The binder covered a largely helical surface of acyl carrier protein, where exposed leucine, valine and methionine side chains lay among many aspartates and glutamates. The starting design, a minibinder of 80 residues, faced this surface with its first and fifth helices and its C-terminal end. All structures and outcomes here were computed rather than measured, so every statement about binding is a prediction.

Target sequence: MSTVLERVTKVVVDRLGVDESEVKPEASFREDLGADSLDVVELVMEFEDEFETEISDDDAEKIATVGDAVTYITEKVGE

Starting binder sequence: PVSKAKKREIIALLREFGKTPLYKRMKAIVDAAGDKEALRPALEKELSVMFLQSKIFTRIVKSEDQFEWTKEVILNMLLQ

Folding the sequences together gives this model.
Amino acid sequence: MSTVLERVTKVVVDRLGVDESEVKPEASFREDLGADSLDVVELVMEFEDEFETEISDDDAEKIATVGDAVTYITEKVGE
Amino acid sequence: PVSKAKKREIIALLREFGKTPLYKRMKAIVDAAGDKEALRPALEKELSVMFLQSKIFTRIVKSEDQFEWTKEVILNMLLQ
């Protein structure tokens, strides 16, 4: 069973084409991982699909780092 | 609310819009501004006009919720 961080990492690597080693909780999607505004919107939708949850537009605005995504998803899905 | 299928369709449109001379001129104006957020009301007005005049946008963006979502995404592209 994969952790939330491991599953988030896979989605990020698949979408952004970065090295897995670059995907750390403190990494910013835009500033560190090279995502543009549209990439972030797509990542959020892909997180919704991966974790079978919905992330409101308001909550999505607060997701700037890998760790933000992991924290949000962990609280939402109870891991 | 805007469905994920519609959001994906709009994102594809917006990636092409980001390549247009119009978008690039708007981005250059915003990037040169001293206070980017001060431009938000004018940008919102221009985008609303653009949506009404564009065949491609009006074929894909059909509801008020879709217009508002799309406008906000473009504003984020320009201002961030």
């Amino acid at each position: 069973m994969s952790t939330v961080l491991e599953r988030v990492t896979k989605v990020v690597v698949d979408r952004l084409g970065v090295d897995e080693s670059e995907v750390k909780p403190e990494a910013s999607f835009r500033e560190d991982l090279g995502a543009d505004s549209l990439d972030v919107v797509e990542l959020v939708m892909e997180f919704e699909d991966e974790f079978e949850t919905e992330i409101s537009d308001d909550d999505a605005e607060k997701i700037a780092t890998v760790g933000d995504a992991v924290t949000y998803i962990t609280e939402k899905v109870g891991e | 609310p805007v469905s994920k299928a519609k959001k994906r369709e709009i994102i594809a449109l917006l990636r092409e819009f980001g390549k247009t001379p119009l978008y690039k001129r708007m981005k250059a104006i915003v990037d040169a501004a001293g206070d980017k957020e001060a431009l938000r009301p004018a940008l919102e007005k221009e985008l609303s006009v653009m949506f009404l005049q564009s065949k491609i946008f009006t074929r894909i963006v059909k509801s008020e919720d879709q217009f508002e979502w799309t406008k906000e995404v473009i504003l984020n592209m320009l201002l961030q």

Each variant was made from, and compared with, the best design so far, called the template. All substitutions were in the binder.

## K4I and Q80Y

The K4I and Q80Y variant was predicted to have greatly reduced affinity. In the template, binder Lys4 formed salt bridges with target Glu48 and Asp49, and the terminal Gln80 hydrogen-bonded to target Arg30. The variant could not be placed reliably, and neither substitution could be singled out.

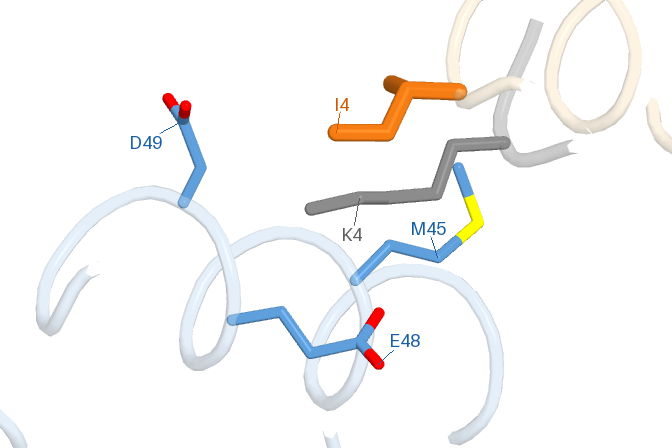
K4I is shown with the old side chain in gray, the new one in orange, and target Met45, Glu48 and Asp49 in blue. Here and below, any dashes link polar atoms that lie close in one sampled model; some don't hold up in repeat predictions, and the text doesn't count them.

## K7R and I11L

With K7R and I11L, the binder was expected to bind less tightly. Binder Arg7 still lay against target Met45 but lost the lysine's salt bridge to Asp57, despite keeping its charge. A turn along the first helix, leucine at position 11 kept target Val41 but exchanged Leu38 and Glu42 for Met45.

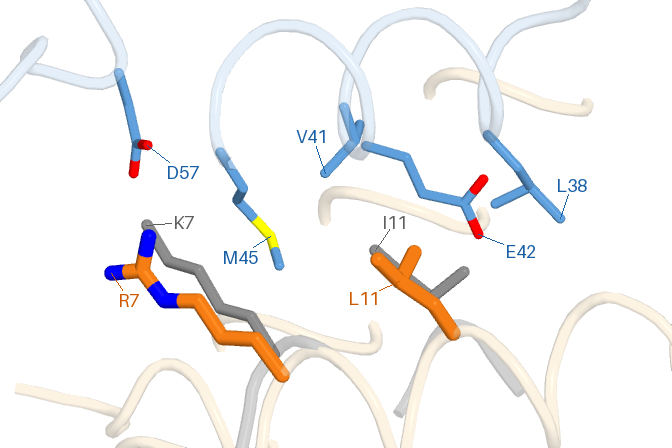
I11L and K7R are shown with target Leu38, Val41, Glu42, Met45 and Asp57.

## K7M and N76H

Following K7M and N76H, the target was predicted to be bound far more weakly than by the template. Methionine preserved packing against target Met45 but had no charge to pair with Asp57. Binder His76 only grazed target Ser37 and Glu61, and binder Ile11 lost its contact with target Val41.

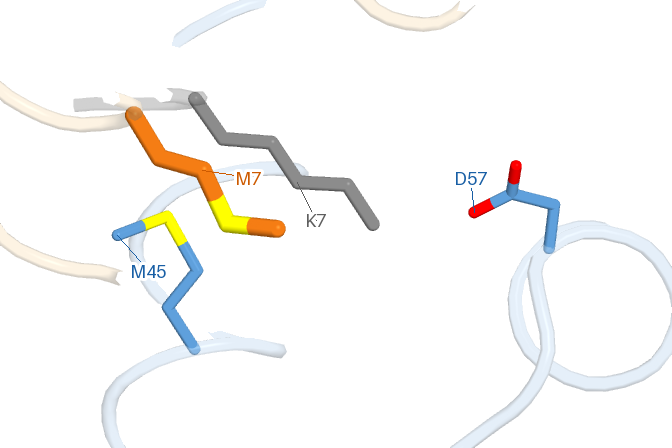
K7M is shown with target Met45 and Asp57.

## R15H and M77S

Once R15H and M77S were introduced, the modelled interaction weakened sharply. Binder Arg15 had bridged target Asp36, Asp39 and Glu42, and both it and binder Met77 had rested against target Leu38. No dependable binding arrangement emerged, plausibly because a mostly neutral histidine and a small serine removed charge and nonpolar cover together.

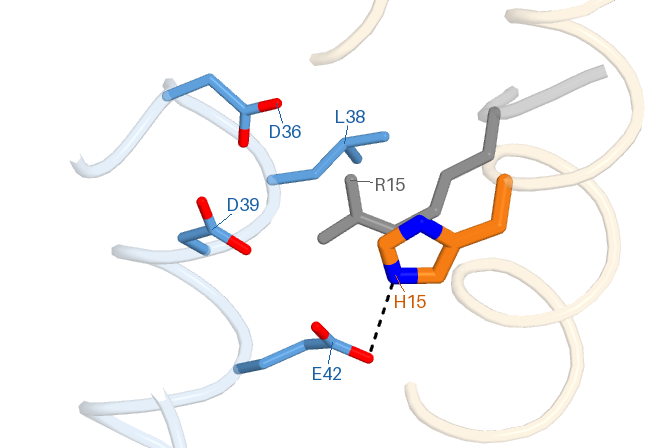
R15H is shown with target Asp36, Leu38, Asp39 and Glu42.

## P41K

The P41K substitution was computed to be roughly neutral for affinity and was not kept. Neither proline nor lysine at this position in the binder's third helix made lasting contact with the target.

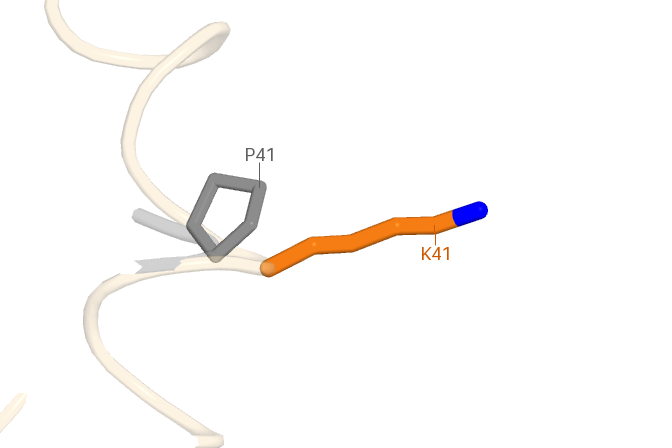
P41K is shown, with no target residue near enough to draw.

## W69H

With W69H, the binder was expected to bind far less tightly. Trp69, in the binder's fifth helix, had packed against target Val41, and the variant had no reliable placement. This lone substitution suggested that the broad indole supplied packing that a smaller, more polar ring could not.

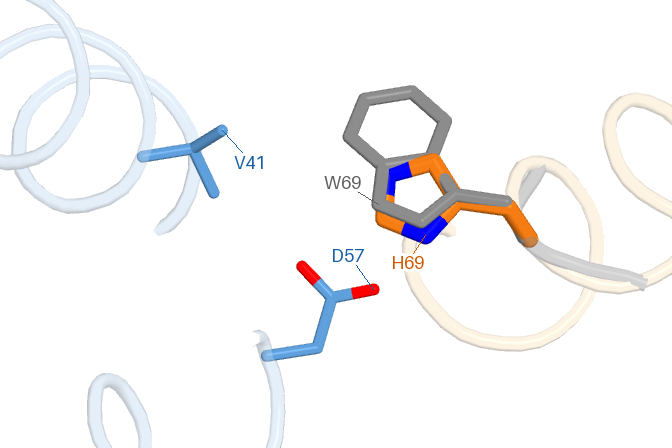
W69H is laid onto the template's pose beside target Val41 and Asp57.

## I11V and Q80W

Following I11V and Q80W, the target was predicted to be bound better, and this variant became the template. Binder Trp80 made a backbone hydrogen bond with target Arg30 and spread across Arg30, Asp36, Ser37 and Val40. The smaller binder Val11 kept target Glu42 but gave up Leu38 and Val41. The added aromatic surface offered a plausible explanation, although the substitutions were not tested separately.

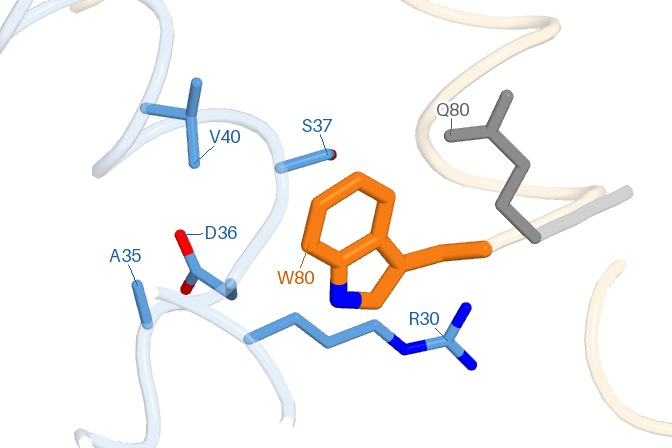
Q80W is shown with target Arg30, Ala35, Asp36, Ser37 and Val40.

## K7R and V11I

Once K7R and V11I were introduced, the computed interaction weakened. Arginine again failed to keep the salt bridge to target Asp57. Isoleucine reached target Val41 and Met45 as well as Glu42, but binder Lys4 lost its packing against that methionine. Wider contact at one position did not ensure a better interface.

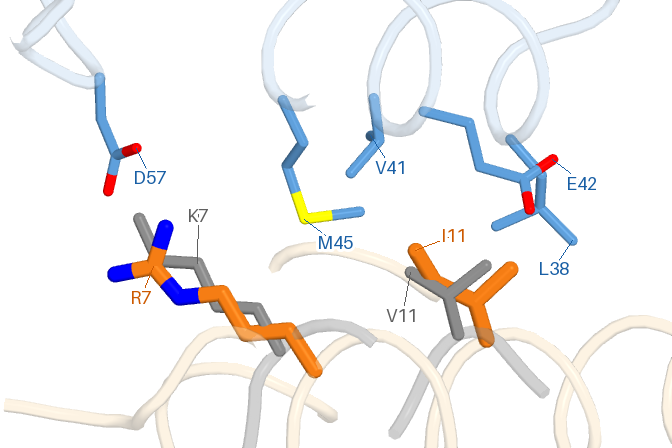
V11I and K7R are shown with target Leu38, Val41, Glu42, Met45 and Asp57.

## K4I and R8K

The K4I and R8K variant had lower predicted affinity. Binder Lys8 preserved the arginine's contacts with target Met45 and Asp49. Binder Ile4 still touched target Glu48, but lost the packing against Met45 and the salt bridges to Glu48 and Asp49, making position 4 the likelier cause.

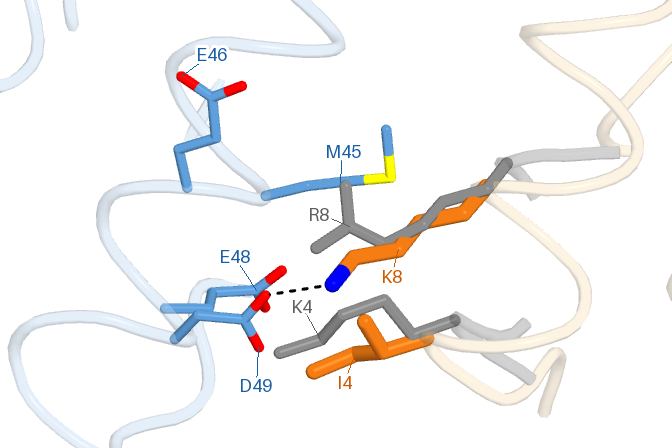
K4I and R8K are shown with target Met45, Glu46, Glu48 and Asp49.

## E72R

With E72R, the binder was expected to bind more tightly, and the substitution was carried forward. Glu72 in the binder's fifth helix had no stable target partner, whereas arginine lay against target Asp57 and formed salt bridges with Asp58 and Glu61. Binder Asn76 also gained a hydrogen bond to target Glu61. Matching this acidic patch apparently outweighed the costs: binder Lys7 lost its bridge to target Asp57, and the binder's like-charged Arg8 and Arg15 came close together.

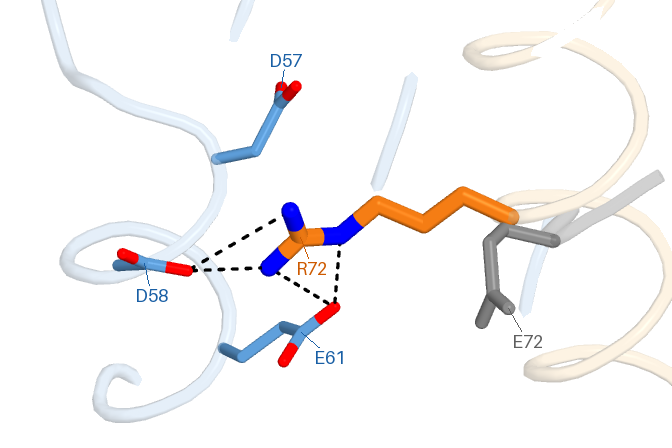
E72R is shown with target Asp57, Asp58 and Glu61.

## F51M

Following F51M, the target was predicted to be bound about as well as by the template, which was retained. Neither side chain at this third-helix position engaged the target consistently.

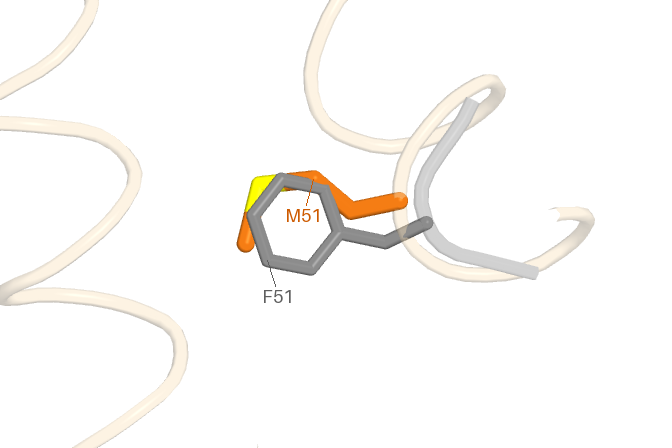
F51M is shown, with no target residue within drawing range.

## N76Q

Once N76Q was introduced, the modelled interaction weakened. Glutamine kept the hydrogen bond to target Glu61 and added a backbone hydrogen bond with Ser37, while binder Lys7 regained target Asp57 and binder Val73 packed against target Val41. However, binder Trp80 lost its packing against target Asp36 and Ser37, which may have cost more than the gains repaid.

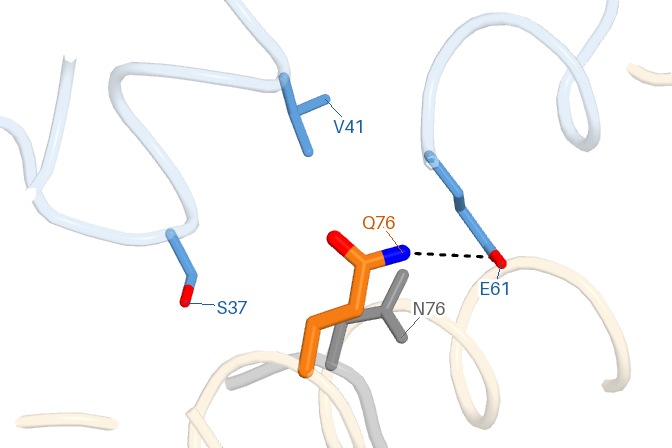
N76Q is shown with target Ser37, Val41 and Glu61.

## V11I and R15K

Together, V11I and R15K were predicted to reduce affinity. Binder Lys15 paired only with target Glu42, giving up Asp36, Asp39 and Leu38, probably because an ammonium group cannot span the cluster as arginine's guanidinium can. Isoleucine again reached target Val41 and Met45, and binder Lys4 again lost contact with the latter.

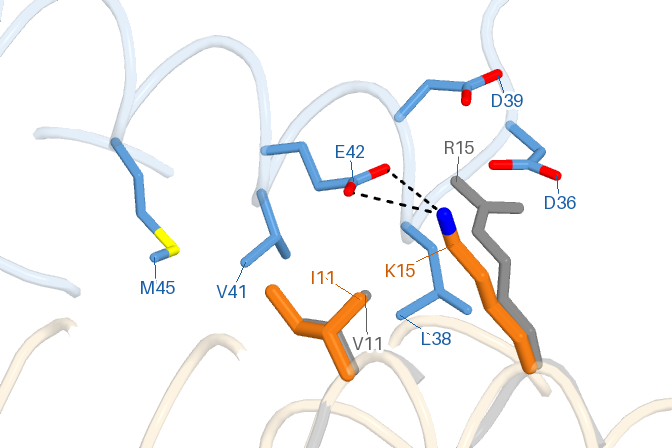
V11I and R15K are shown with target Asp36, Leu38, Asp39, Val41, Glu42 and Met45.

## L14K and R15L

With L14K and R15L, the binder was expected to bind far less tightly. The pair put a charge where binder Leu14 had covered target Leu38, and a hydrocarbon where binder Arg15 had met the acidic cluster. Either mismatch could explain why no convincing complex emerged.

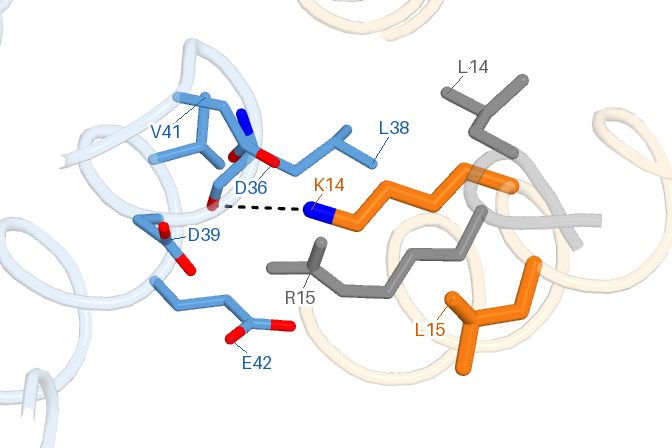
R15L and L14K are shown with target Asp36, Leu38, Asp39, Val41 and Glu42.

## V73W

Following V73W, predicted binding of the target was far poorer than with the template. Binder Val73 had only skimmed target Ser37, Leu38 and Val41, while tryptophan packed against Val41 and Glu61. These contacts did not explain the loss, though the ring may have been too bulky.

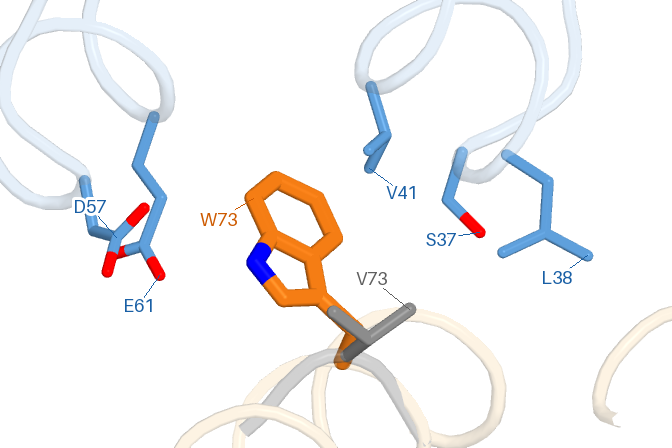
V73W is shown with target Ser37, Leu38, Val41, Asp57 and Glu61.

## N76L

Once N76L was introduced, the computed interaction weakened greatly. Leucine made a backbone hydrogen bond with target Ser37, but its side chain could not hydrogen-bond to Glu61. As with N76Q, binder Trp80 lost packing against target Asp36 and Ser37, so the missing polar contact may explain why leucine fared worse than glutamine.

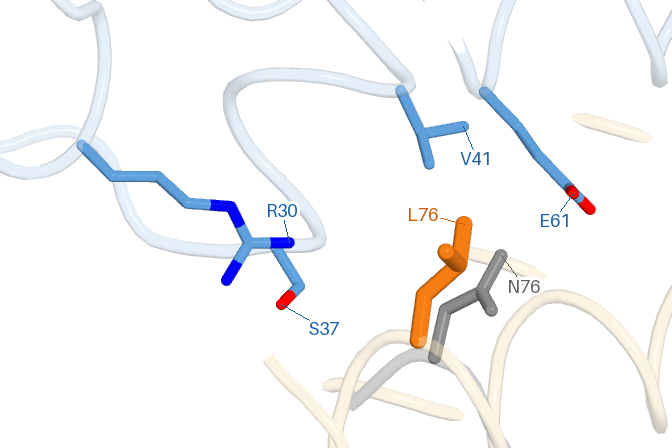
N76L is shown with target Arg30, Ser37, Val41 and Glu61.

## K4H and R15F

The K4H and R15F variant had much lower predicted affinity. Binder His4 kept its packing but replaced the salt bridges to target Glu48 and Asp49 with hydrogen bonds. Binder Phe15 lost the acidic cluster and merely brushed target Leu38. The return of the bridge between binder Lys7 and target Asp57 evidently did not compensate.

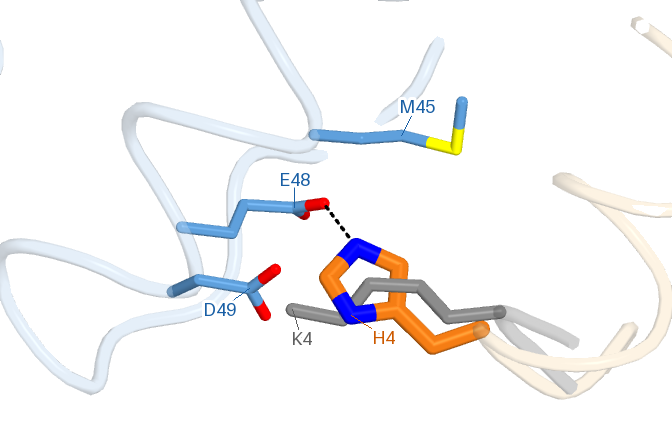
K4H is shown with target Met45, Glu48 and Asp49.

## P1S and V73Q

With P1S and V73Q, the binder was expected to bind more tightly, and both were kept. Binder position 1 had no persistent target contact before or after, and Gln73 only grazed target Val41. Elsewhere, binder Lys7 recovered its bridge to target Asp57, and binder Trp80 gained a hydrogen bond to the backbone of target Ala35. The benefit may thus have been indirect, and could not be assigned to either substitution.

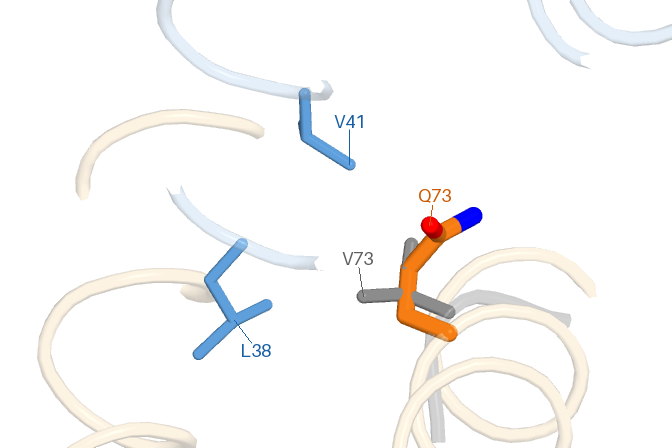
V73Q is shown with target Leu38 and Val41.

## The resulting interface

The best design carried P1S, I11V, E72R, V73Q and Q80W. Its interface was modelled with confidence, and its predicted binding was far better than that of the starting design.

Final binder sequence: SVSKAKKREIVALLREFGKTPLYKRMKAIVDAAGDKEALRPALEKELSVMFLQSKIFTRIVKSEDQFEWTKRQILNMLLW

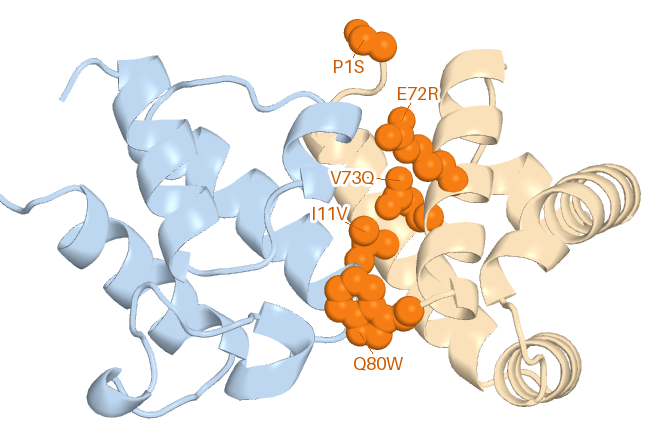
The final complex is shown with the target in pale blue, the binder in pale orange, and side chains that differ from the start as orange spheres.

The predictions favored positive binder side chains fitted to each acidic patch of the target: Lys4 for Glu48 and Asp49, Lys7 for Asp57, Arg8 for Asp49, Arg15 for Asp36, Asp39 and Glu42, and Arg72 for Asp58 and Glu61. Between these patches they favored nonpolar cover, with binder Leu14 and Met77 over target Leu38, and binder Trp69 over target Val41. A short amide at binder position 76 suited target Glu61, and a terminal tryptophan beside target Arg30 was favored in combination with a small valine at position 11.

The predictions argued against removing the first helix's positive charges, replacing binder Trp69 with a smaller polar ring, lengthening Asn76 or making it nonpolar, and placing a bulky aromatic at position 73. Even exchanges between lysine and arginine at positions 7 and 15, though tested only alongside other substitutions, came with lost salt bridges and weaker predicted binding, suggesting that this surface needed the shape of a side chain as well as its charge.